Side-chain edits in a nanobody against a core-binding domain

The starting design is a 120-residue nanobody that lies across a largely helical face of its target, a core-binding (CB) domain-containing protein from Pseudomonadota.

Target sequence: MTLQHITQMFLQHCRYGKKLSEKTLAAYTIDLNDFLACLGSERALITCDRDAIRQFLTYLQDVKQLKASSIKRRVACVKAMFRWLEVEELADNPFHKMSIAIKTPHLLPKSLCAGSAET

Starting nanobody sequence: QVQLQESGGGLVQPGGSLRLSCAASGSLSSDYVFGWYRQTPGNQRELVATISSNGLIVYADSLKGRFTISRENAENTVYLQMNSLKPEDTAIYYCKYEAETRNDDIEDYWGQGTQVTVSS

Predicted starting complex, target first:
Amino acid sequence: MTLQHITQMFLQHCRYGKKLSEKTLAAYTIDLNDFLACLGSERALITCDRDAIRQFLTYLQDVKQLKASSIKRRVACVKAMFRWLEVEELADNPFHKMSIAIKTPHLLPKSLCAGSAET
Amino acid sequence: QVQLQESGGGLVQPGGSLRLSCAASGSLSSDYVFGWYRQTPGNQRELVATISSNGLIVYADSLKGRFTISRENAENTVYLQMNSLKPEDTAIYYCKYEAETRNDDIEDYWGQGTQVTVSS
């Protein structure tokens, strides 16, 4: 199962399962474009671990040079995808117990802000 | 600032094929989503397919693989190959272009539509 396949499944779910607006679906599609450009469309989902997420953050900051709000939106989209994958039992969630530190104050929330507890 | 021109519609017999084209011009983003939508009288526009700048594709579930969306690399043109056409595919087909603005908003643009008629 490749990242391209799983991102297409997620967008399908967002459209028909969650019935998200056209604007949100377009934003998610753009966010996932960056995710695939960074990690590779043919990359196996099983390899998408914590290090892959840090590679994505570095890519958004250093290669794309996106502003803080744009980075936050992309991260929120990818988090939503991995929550869905975890619920569907298709992947572990690499964001669990992950602390995300971004250069700007707007992106210094802990990766555990979604209520994940350390055990 | 973005203009869309659809072409390739027309009259075709059941079982036939058509290829729709949508050419975009103007101030285009490197990050975009193209889409094909269709509309019958008295109904809202429904999704047919979308394709992103990185090749992410979504199809409407109801179309069962009869339609294929594609794009030209290095060109701002998107295609819809429609095979095994049925009378229920009769509609106006619209191209949509969506792109992110500098404010993280999504702007969209619509073409004028092209008529597809499937009739014996």

Residues are numbered sequentially along each chain, without an antibody numbering scheme. Every structure here, and every gain, loss or neutral effect, is a computational estimate rather than a measurement.

The binder's CDR2 loop runs along the target's Gln4, Gln8 and Gln12, hydrogen-bonds to its Asn33 and rests against its Leu11, Leu32 and Leu36. CDR1 sits near the target's Thr29, Asp34 and Lys64. CDR3 reaches from the target's Glu22 and Lys23 across to Lys67, Arg73 and Arg74, while framework residues meet the target's Gln12, Arg15 and Glu22.

Each variant is built on the incumbent, the best design so far, and compared with it. Edited residues always belong to the binder.

Variant 1. The edit is Asp108 to Ile, in CDR3, where the aspartate has no stable contact with the target. It is predicted to compromise affinity severely, and the incumbent stays. The isoleucine leans on the target's Lys23, while binder Ile57 loses its backbone hydrogen bond to the target's Gln8. An acid may suit the neighborhood of that lysine better than a hydrocarbon does, though the contacts hardly explain so large a drop.

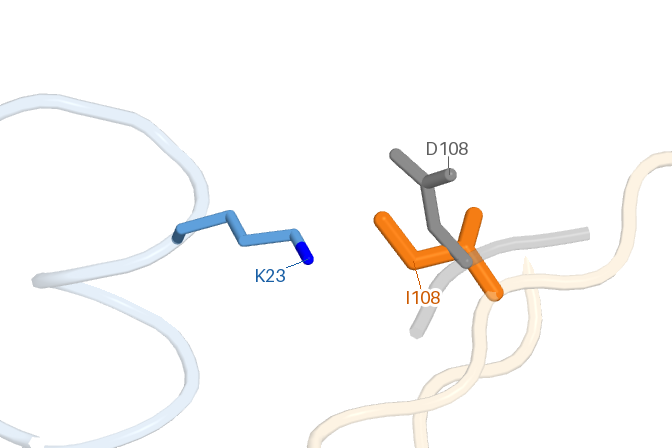
Asp108 to Ile beside the target's Lys23, with the old side chain gray, the new one orange and target residues blue. In every panel, a dashed line is a polar contact in that particular model; only those that persist from model to model count as bonds in the text.

Variant 2. Lys96 to Phe replaces a CDR3 residue that forms a salt bridge with the target's Glu22. The computed outcome is a strongly destabilized complex, and the edit is dropped. The phenylalanine finds no lasting partner, although binder Tyr37 now lies against Glu22. The lost charge pair may be only part of the cost, since a bulky ring could also fit this position poorly.

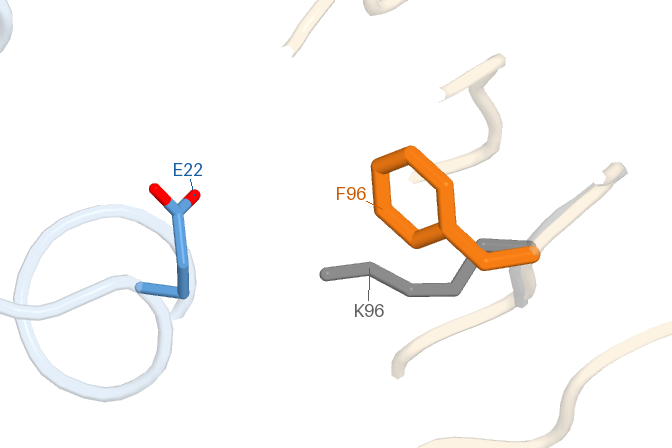
Lys96 to Phe, shown with the target's Glu22.

Variant 3. Asp104 to Gly removes a CDR3 side chain. The aspartate hydrogen-bonds to the target's Ser69 and Ser70 and, through a backbone bond, to its Arg73. The resulting complex is likely no different in predicted strength, so the incumbent stays. Glycine keeps only the Arg73 bond, and binder Arg102 loses its backbone bond to the target's Lys67. The serine contacts apparently add little, perhaps because water can satisfy these groups equally well.

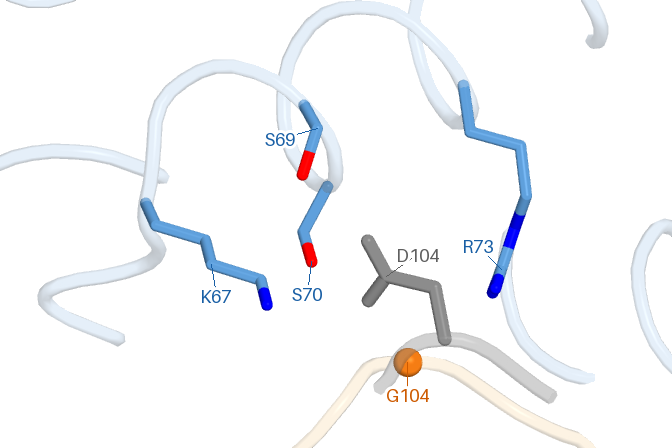
Asp104 to Gly near the target's Lys67, Ser69, Ser70 and Arg73.

Variant 4. Two CDR3 edits come together, Asn103 to Thr and Asp108 to Trp. Asn103 just grazes the target's Lys67, and Asp108 has no regular partner. The predicted effect on binding is unfavorable, and neither is kept. Thr103 stays as marginal as the asparagine, while Trp108 lies against the target's Glu22 and Lys23. The edits cannot be separated, but as in variant 1, a hydrophobic group at 108 may be a poor match for charged surroundings.

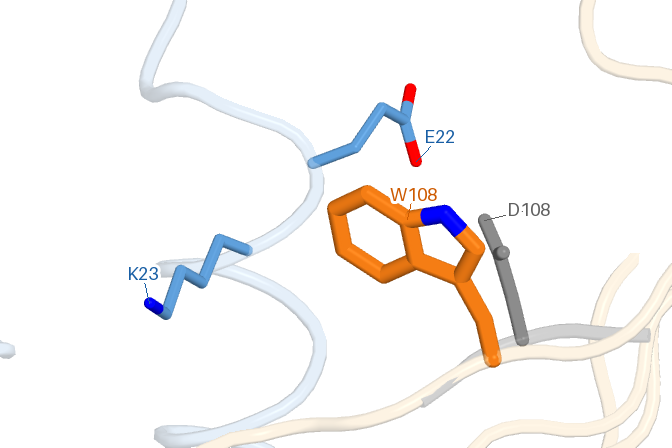
Asp108 to Trp beside the target's Glu22 and Lys23.

Variant 5. Asp31 to Glu lengthens a CDR1 acid that forms a salt bridge with the target's Lys64 but also sits close to the like charge of its Asp34. The edit is predicted to leave affinity about where it is, and it is not adopted. Glutamate has the same attraction and the same repulsion, so the extra methylene presumably leaves their balance intact.

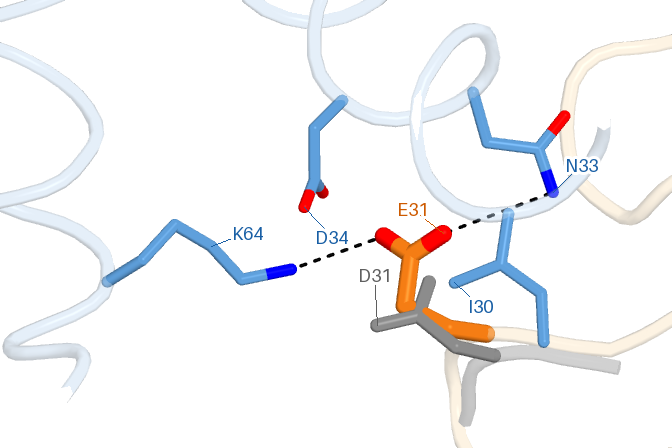
Asp31 to Glu among the target's Ile30, Asn33, Asp34 and Lys64.

Variant 6. Asp31 to Asn takes the charge off the same residue, between the target's Lys64 and Asp34. The modelled complex is stabilized, and this variant becomes the incumbent. Asn31 gives up the salt bridge but hydrogen-bonds to the target's Asn33, Asp34 and Ile30 backbone, nestling against Ile30 and Asn33. Binder Tyr32 gains a backbone bond to Asn33, and binder Glu100 reaches Ile30. An amide can donate hydrogen bonds where a carboxylate cannot, which probably turns Asp34 from a repelling neighbor into a partner.

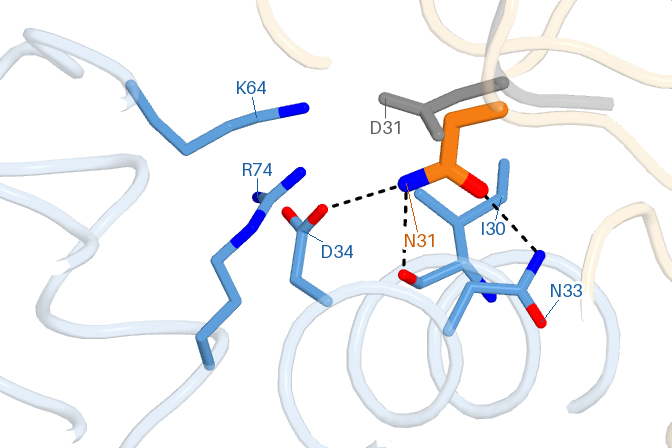
Asp31 to Asn with the target's Ile30, Asn33, Asp34, Lys64 and Arg74.

Variant 7. Ser52 to Thr and Leu56 to Ser both fall in CDR2. Ser52 hydrogen-bonds to the target's Asn33, and Leu56 sits among its Thr7, Gln8, Leu11, Leu32 and Leu36. The predicted complex is much looser than the incumbent's, and the pair is discarded. Thr52 keeps the hydrogen bond, but Ser56 reaches only Gln8. Binder Tyr37 and Glu98 also lose contact with the target's Glu22 and Ala26, respectively. Uncovering the leucine patch is the likelier cause, though neither edit is tested alone.

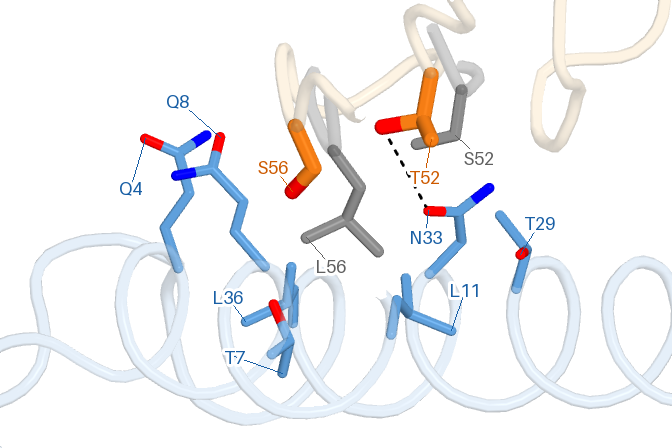
Leu56 to Ser and Ser52 to Thr, with target residues including Gln8, Leu11, Asn33 and Leu36.

Variant 8. Asn54 to Val alters a CDR2 residue that rests on the target's Asn33 and hydrogen-bonds to its backbone. The computed call on binding is favorable, and Val54 joins Asn31 in the new incumbent. Valine stays against Asn33 and also reaches the target's Leu36. Extending the nonpolar cover over that leucine appears to be worth more than the amide's hydrogen bond.

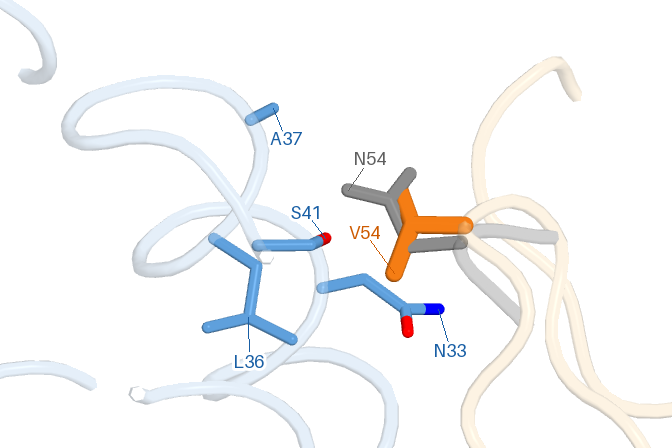
Asn54 to Val beside the target's Asn33, Leu36, Ala37 and Ser41.

Variant 9. Ser52 to Leu is combined with Glu100 to Lys. Ser52 hydrogen-bonds to the target's Asn33, while Glu100, in CDR3, touches its Ile30 and pairs with its Arg73 and Arg74, close to the target's own Asp31. The edits are predicted to weaken affinity greatly and are not kept. Leu52 contacts the target's Thr29 and Asn33 without the hydrogen bond. Lys100 forms a salt bridge with the target's Asp31 but sets a positive charge beside Arg74, and binder Asn31, Tyr32 and Tyr37 lose contacts. Both the charge reversal and the missing hydroxyl are plausible causes.

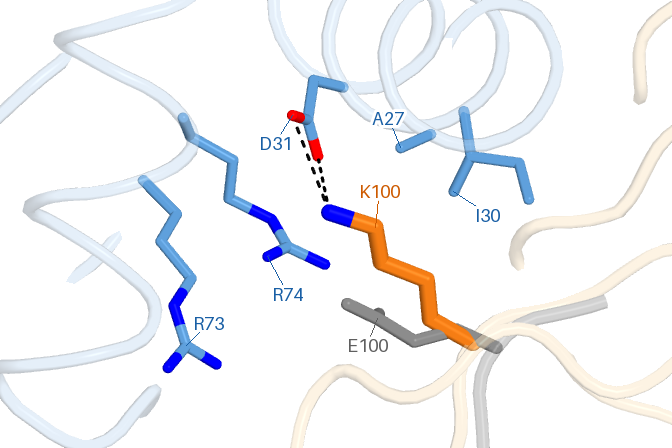
Glu100 to Lys among the target's Ala27, Ile30, Asp31, Arg73 and Arg74.

Variant 10. The edits are Tyr59 to Asn in CDR2 and Ala99 to His in CDR3. Tyr59 makes a backbone hydrogen bond to the target's Gln12, and Ala99 only brushes its Ile30. The complex's computed stability is essentially unchanged, so the incumbent stands. Asn59 keeps the bond and His99 remains peripheral, suggesting that neither side chain does much at the interface.

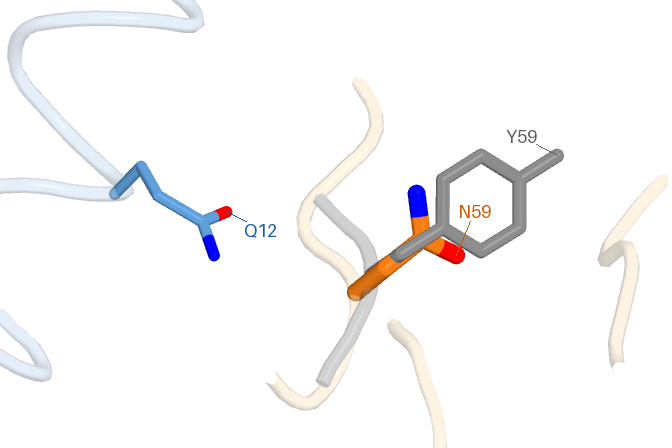
Tyr59 to Asn next to the target's Gln12.

Variant 11. Gly55 to Thr in CDR2 accompanies Glu98 to Leu in CDR3. Gly55 has a backbone bond to the target's Gln4, and Glu98 touches its Ala26 near the like charge of its Glu22. This complex is predicted to be looser, and both edits are dropped. Thr55 keeps its bond, and Leu98 removes the repulsion and adds contact with the target's Ile30. However, binder Lys96 loses its salt bridge, and binder Arg102 and Ile106 lose backbone bonds to the target's Lys67 and Lys23. CDR3 may have shifted, but the cost cannot be assigned to either edit.

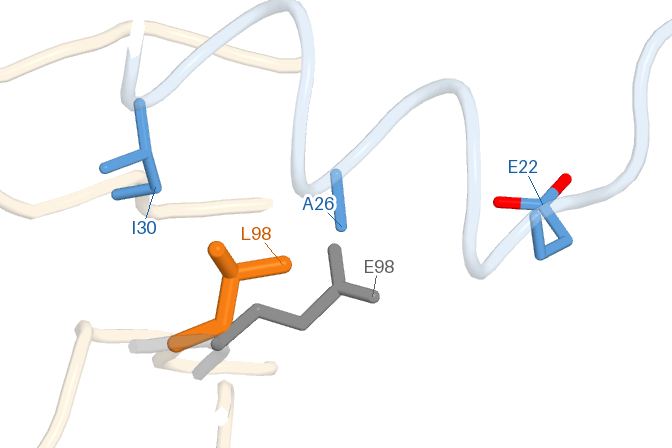
Glu98 to Leu with the target's Glu22, Ala26 and Ile30.

Variant 12. Ile57 to Met changes a CDR2 residue that meets the target's Gln8 through a backbone hydrogen bond. The predicted effect on binding is neutral, and Ile57 stays. Methionine makes the same bond, so the position seems to contribute mainly its backbone.

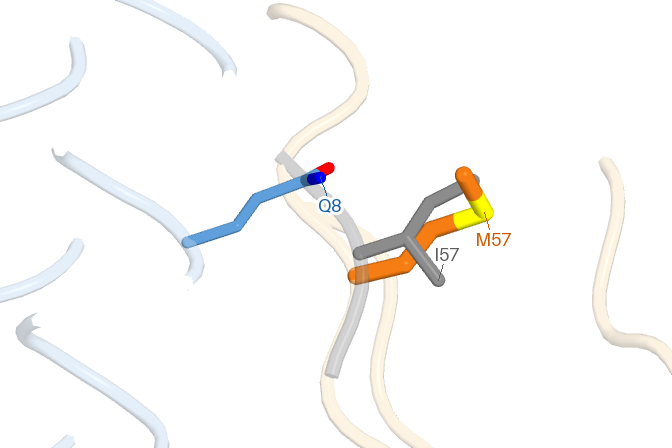
Ile57 to Met beside the target's Gln8.

Variant 13. Val58 to Thr swaps a methyl for a hydroxyl in a CDR2 side chain lying against the target's Leu11. The edit is expected to spare affinity and is not carried forward. Threonine only skims the target's Leu11, Gln12 and Arg15, so the valine's contact appears minor. Binder Lys96 also loses its salt bridge to the target's Glu22, which suggests that this bridge alone does not explain variant 2.

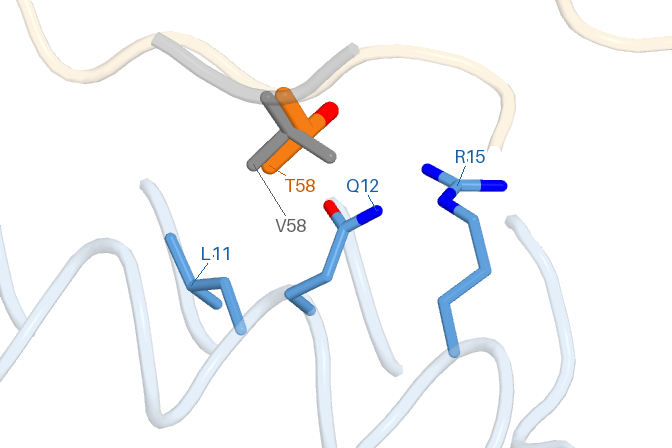
Val58 to Thr near the target's Leu11, Gln12 and Arg15.

Variant 14. Ser53 to Thr adds a methyl to a CDR2 residue that hydrogen-bonds to the target's Asn33. The modelled complex is about as stable as before, and the incumbent remains. Thr53 keeps the bond and adds a backbone one. Binder Ser52 and Val54 also gain contacts with Asn33, while binder Tyr32 loses its bond there and Lys96 its salt bridge. The gains and losses seem to cancel.

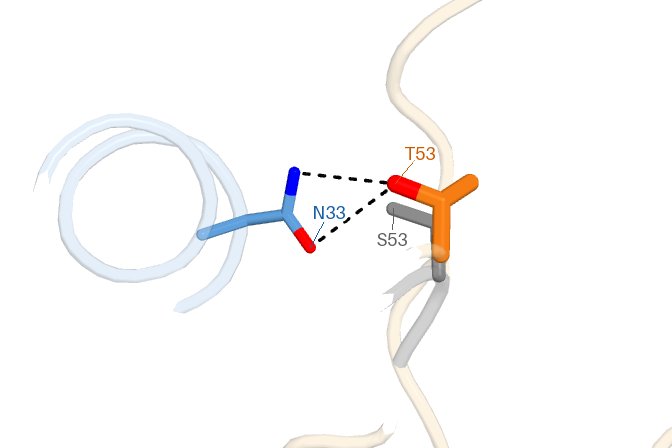
Ser53 to Thr beside the target's Asn33.

Variant 15. Asn31 to Tyr comes with Leu56 to Arg. Asn31 hydrogen-bonds to the target's Ile30, Asn33 and Asp34, and Leu56 contacts its Thr7, Gln8, Leu32 and Leu36. The complex is predicted to be far looser, and the variant is set aside. Its placement on the target is too uncertain for new contacts to be described. A large ring may disrupt the amide's bonds, or a long charged side chain may be unwelcome among the leucines, or both.

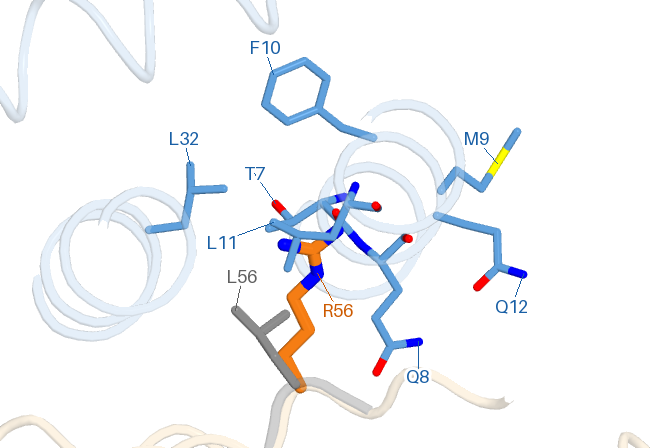
Leu56 to Arg, superposed on the earlier design's pose, with target residues including Thr7, Gln8, Leu11 and Leu32.

Variant 16. Ser30 to Asp adds an acid at a CDR1 position with no persistent target contact. The computed call on binding is neutral, and the serine is retained. Asp30 comes only to the fringe of the target's Lys64, probably too loosely for the opposite charges to matter.

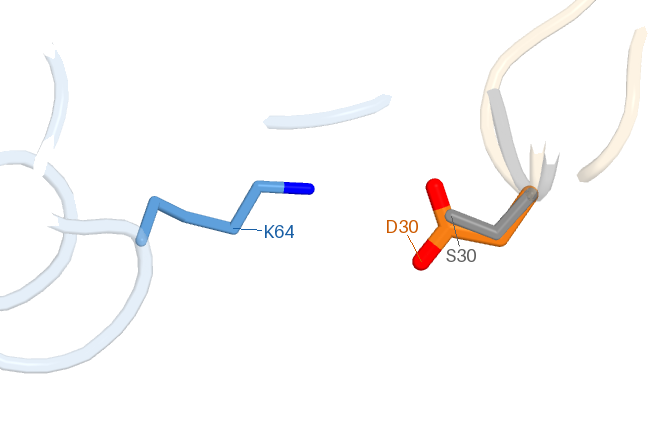
Ser30 to Asp near the target's Lys64.

Variant 17. Tyr32 to Arg is paired with Leu56 to Asp. Tyr32, in CDR1, has a backbone bond to the target's Asn33, and Leu56 lies against its Thr7, Gln8, Leu32 and Leu36. The pair is predicted to compromise affinity heavily and is discarded. Arg32 hardly reaches Asn33, and Asp56 hydrogen-bonds to Thr7 and touches Gln8 but leaves both leucines. Binder Ile106 also loses its backbone bond to the target's Lys23. As in variant 7, a polar residue failing to cover the patch is a likely contributor.

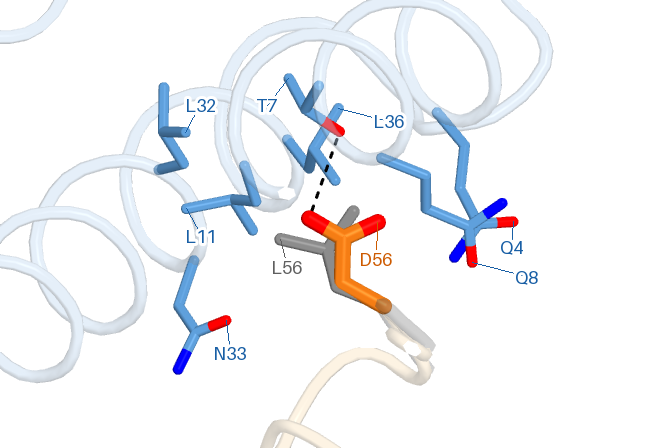
Leu56 to Asp among target residues including Thr7, Gln8, Leu32 and Leu36.

Variant 18. Tyr32 to Asn and Leu56 to Ile revisit the same positions, one bonded to the target's Asn33 and the other touching its Thr7, Gln8, Leu32 and Leu36. The computed outcome is a more stable complex, and both edits enter the incumbent. Asn32 has no consistent target contact, and Ile56 keeps just the two leucines. Binder Ser52 settles against Asn33, Val54 gains a backbone bond to it, and Ser53 exchanges its side-chain bond for a backbone one, while Glu100 leaves the target's Ile30. CDR2 may be better seated with its nonpolar contact preserved, but neither edit can take the credit alone.

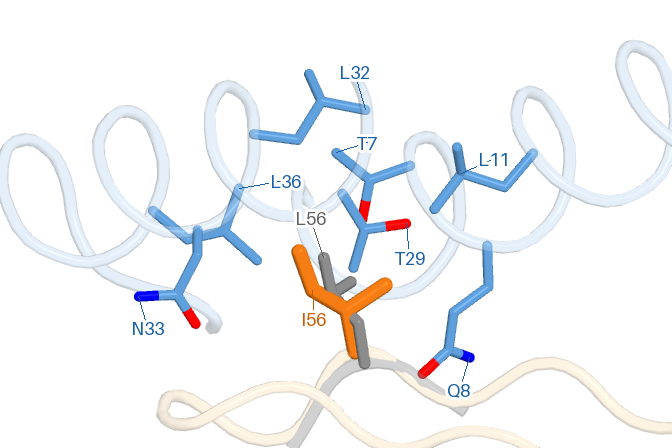
Leu56 to Ile with target residues including Thr7, Gln8, Leu32, Asn33 and Leu36.

Variant 19. Val33 to Ile and Val54 to Met enlarge two nonpolar side chains. Val33, in CDR1, touches the target's Thr29, and Val54 meets its Asn33 and Leu36. The predicted complex is about as tight as the incumbent's, so neither edit is kept. Ile33 spreads to the target's Ala26 and Ile30, and Met54 adds its Ala37 and a backbone bond to its Gln4. Bonds around Asn33 reshuffle, and binder Val58 leaves the target's Leu11. The wider contact brings no evident net benefit.

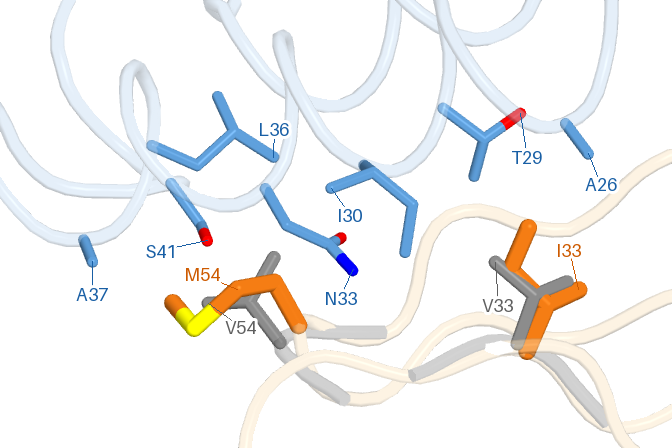
Val54 to Met and Val33 to Ile, with target residues including Ala26, Thr29, Ile30, Asn33, Leu36 and Ala37.

The best design overall is variant 18, which carries Asp31 to Asn, Tyr32 to Asn, Asn54 to Val and Leu56 to Ile. It is predicted to bind far better than the starting design, and its interface is modelled with confidence.

Final nanobody sequence: QVQLQESGGGLVQPGGSLRLSCAASGSLSSNNVFGWYRQTPGNQRELVATISSVGIIVYADSLKGRFTISRENAENTVYLQMNSLKPEDTAIYYCKYEAETRNDDIEDYWGQGTQVTVSS

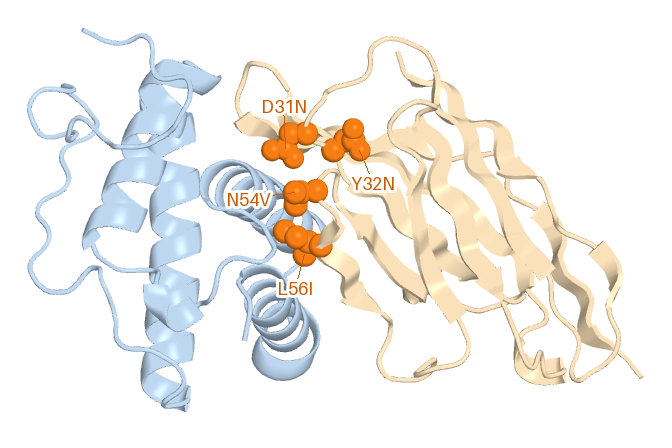
The whole final complex, with the target pale blue, the binder pale orange and the side chains that differ from the start as orange spheres.

What the predictions favor against this target is nonpolar cover on its Leu32 and Leu36, next to neutral hydrogen-bonding groups around its Asn33 and Asp34. Binder positions 54 and 56 supply the cover, with valine at 54 and leucine or isoleucine at 56. Every variant with a polar or charged residue at 56 fares far worse, although each includes a second edit. At binder position 31, asparagine is favored over either acid, and small hydroxyl side chains at 52 and 53 suit the target's Asn33.

In CDR3, the predictions favor keeping Lys96 opposite the target's Glu22, Glu100 opposite its Arg73 and Arg74, and Asp108, which pairs with its Lys23 in the final model. They argue against hydrophobic replacements at 96 and 108 and, less cleanly, against reversing the charge at 100. Binder positions 30, 57, 58, 59, 99 and 104 tolerate the changes tried, with 57 and 59 meeting the target through the backbone. Extra contact alone is not rewarded: the predictions favor side chains whose chemistry matches the patch they face.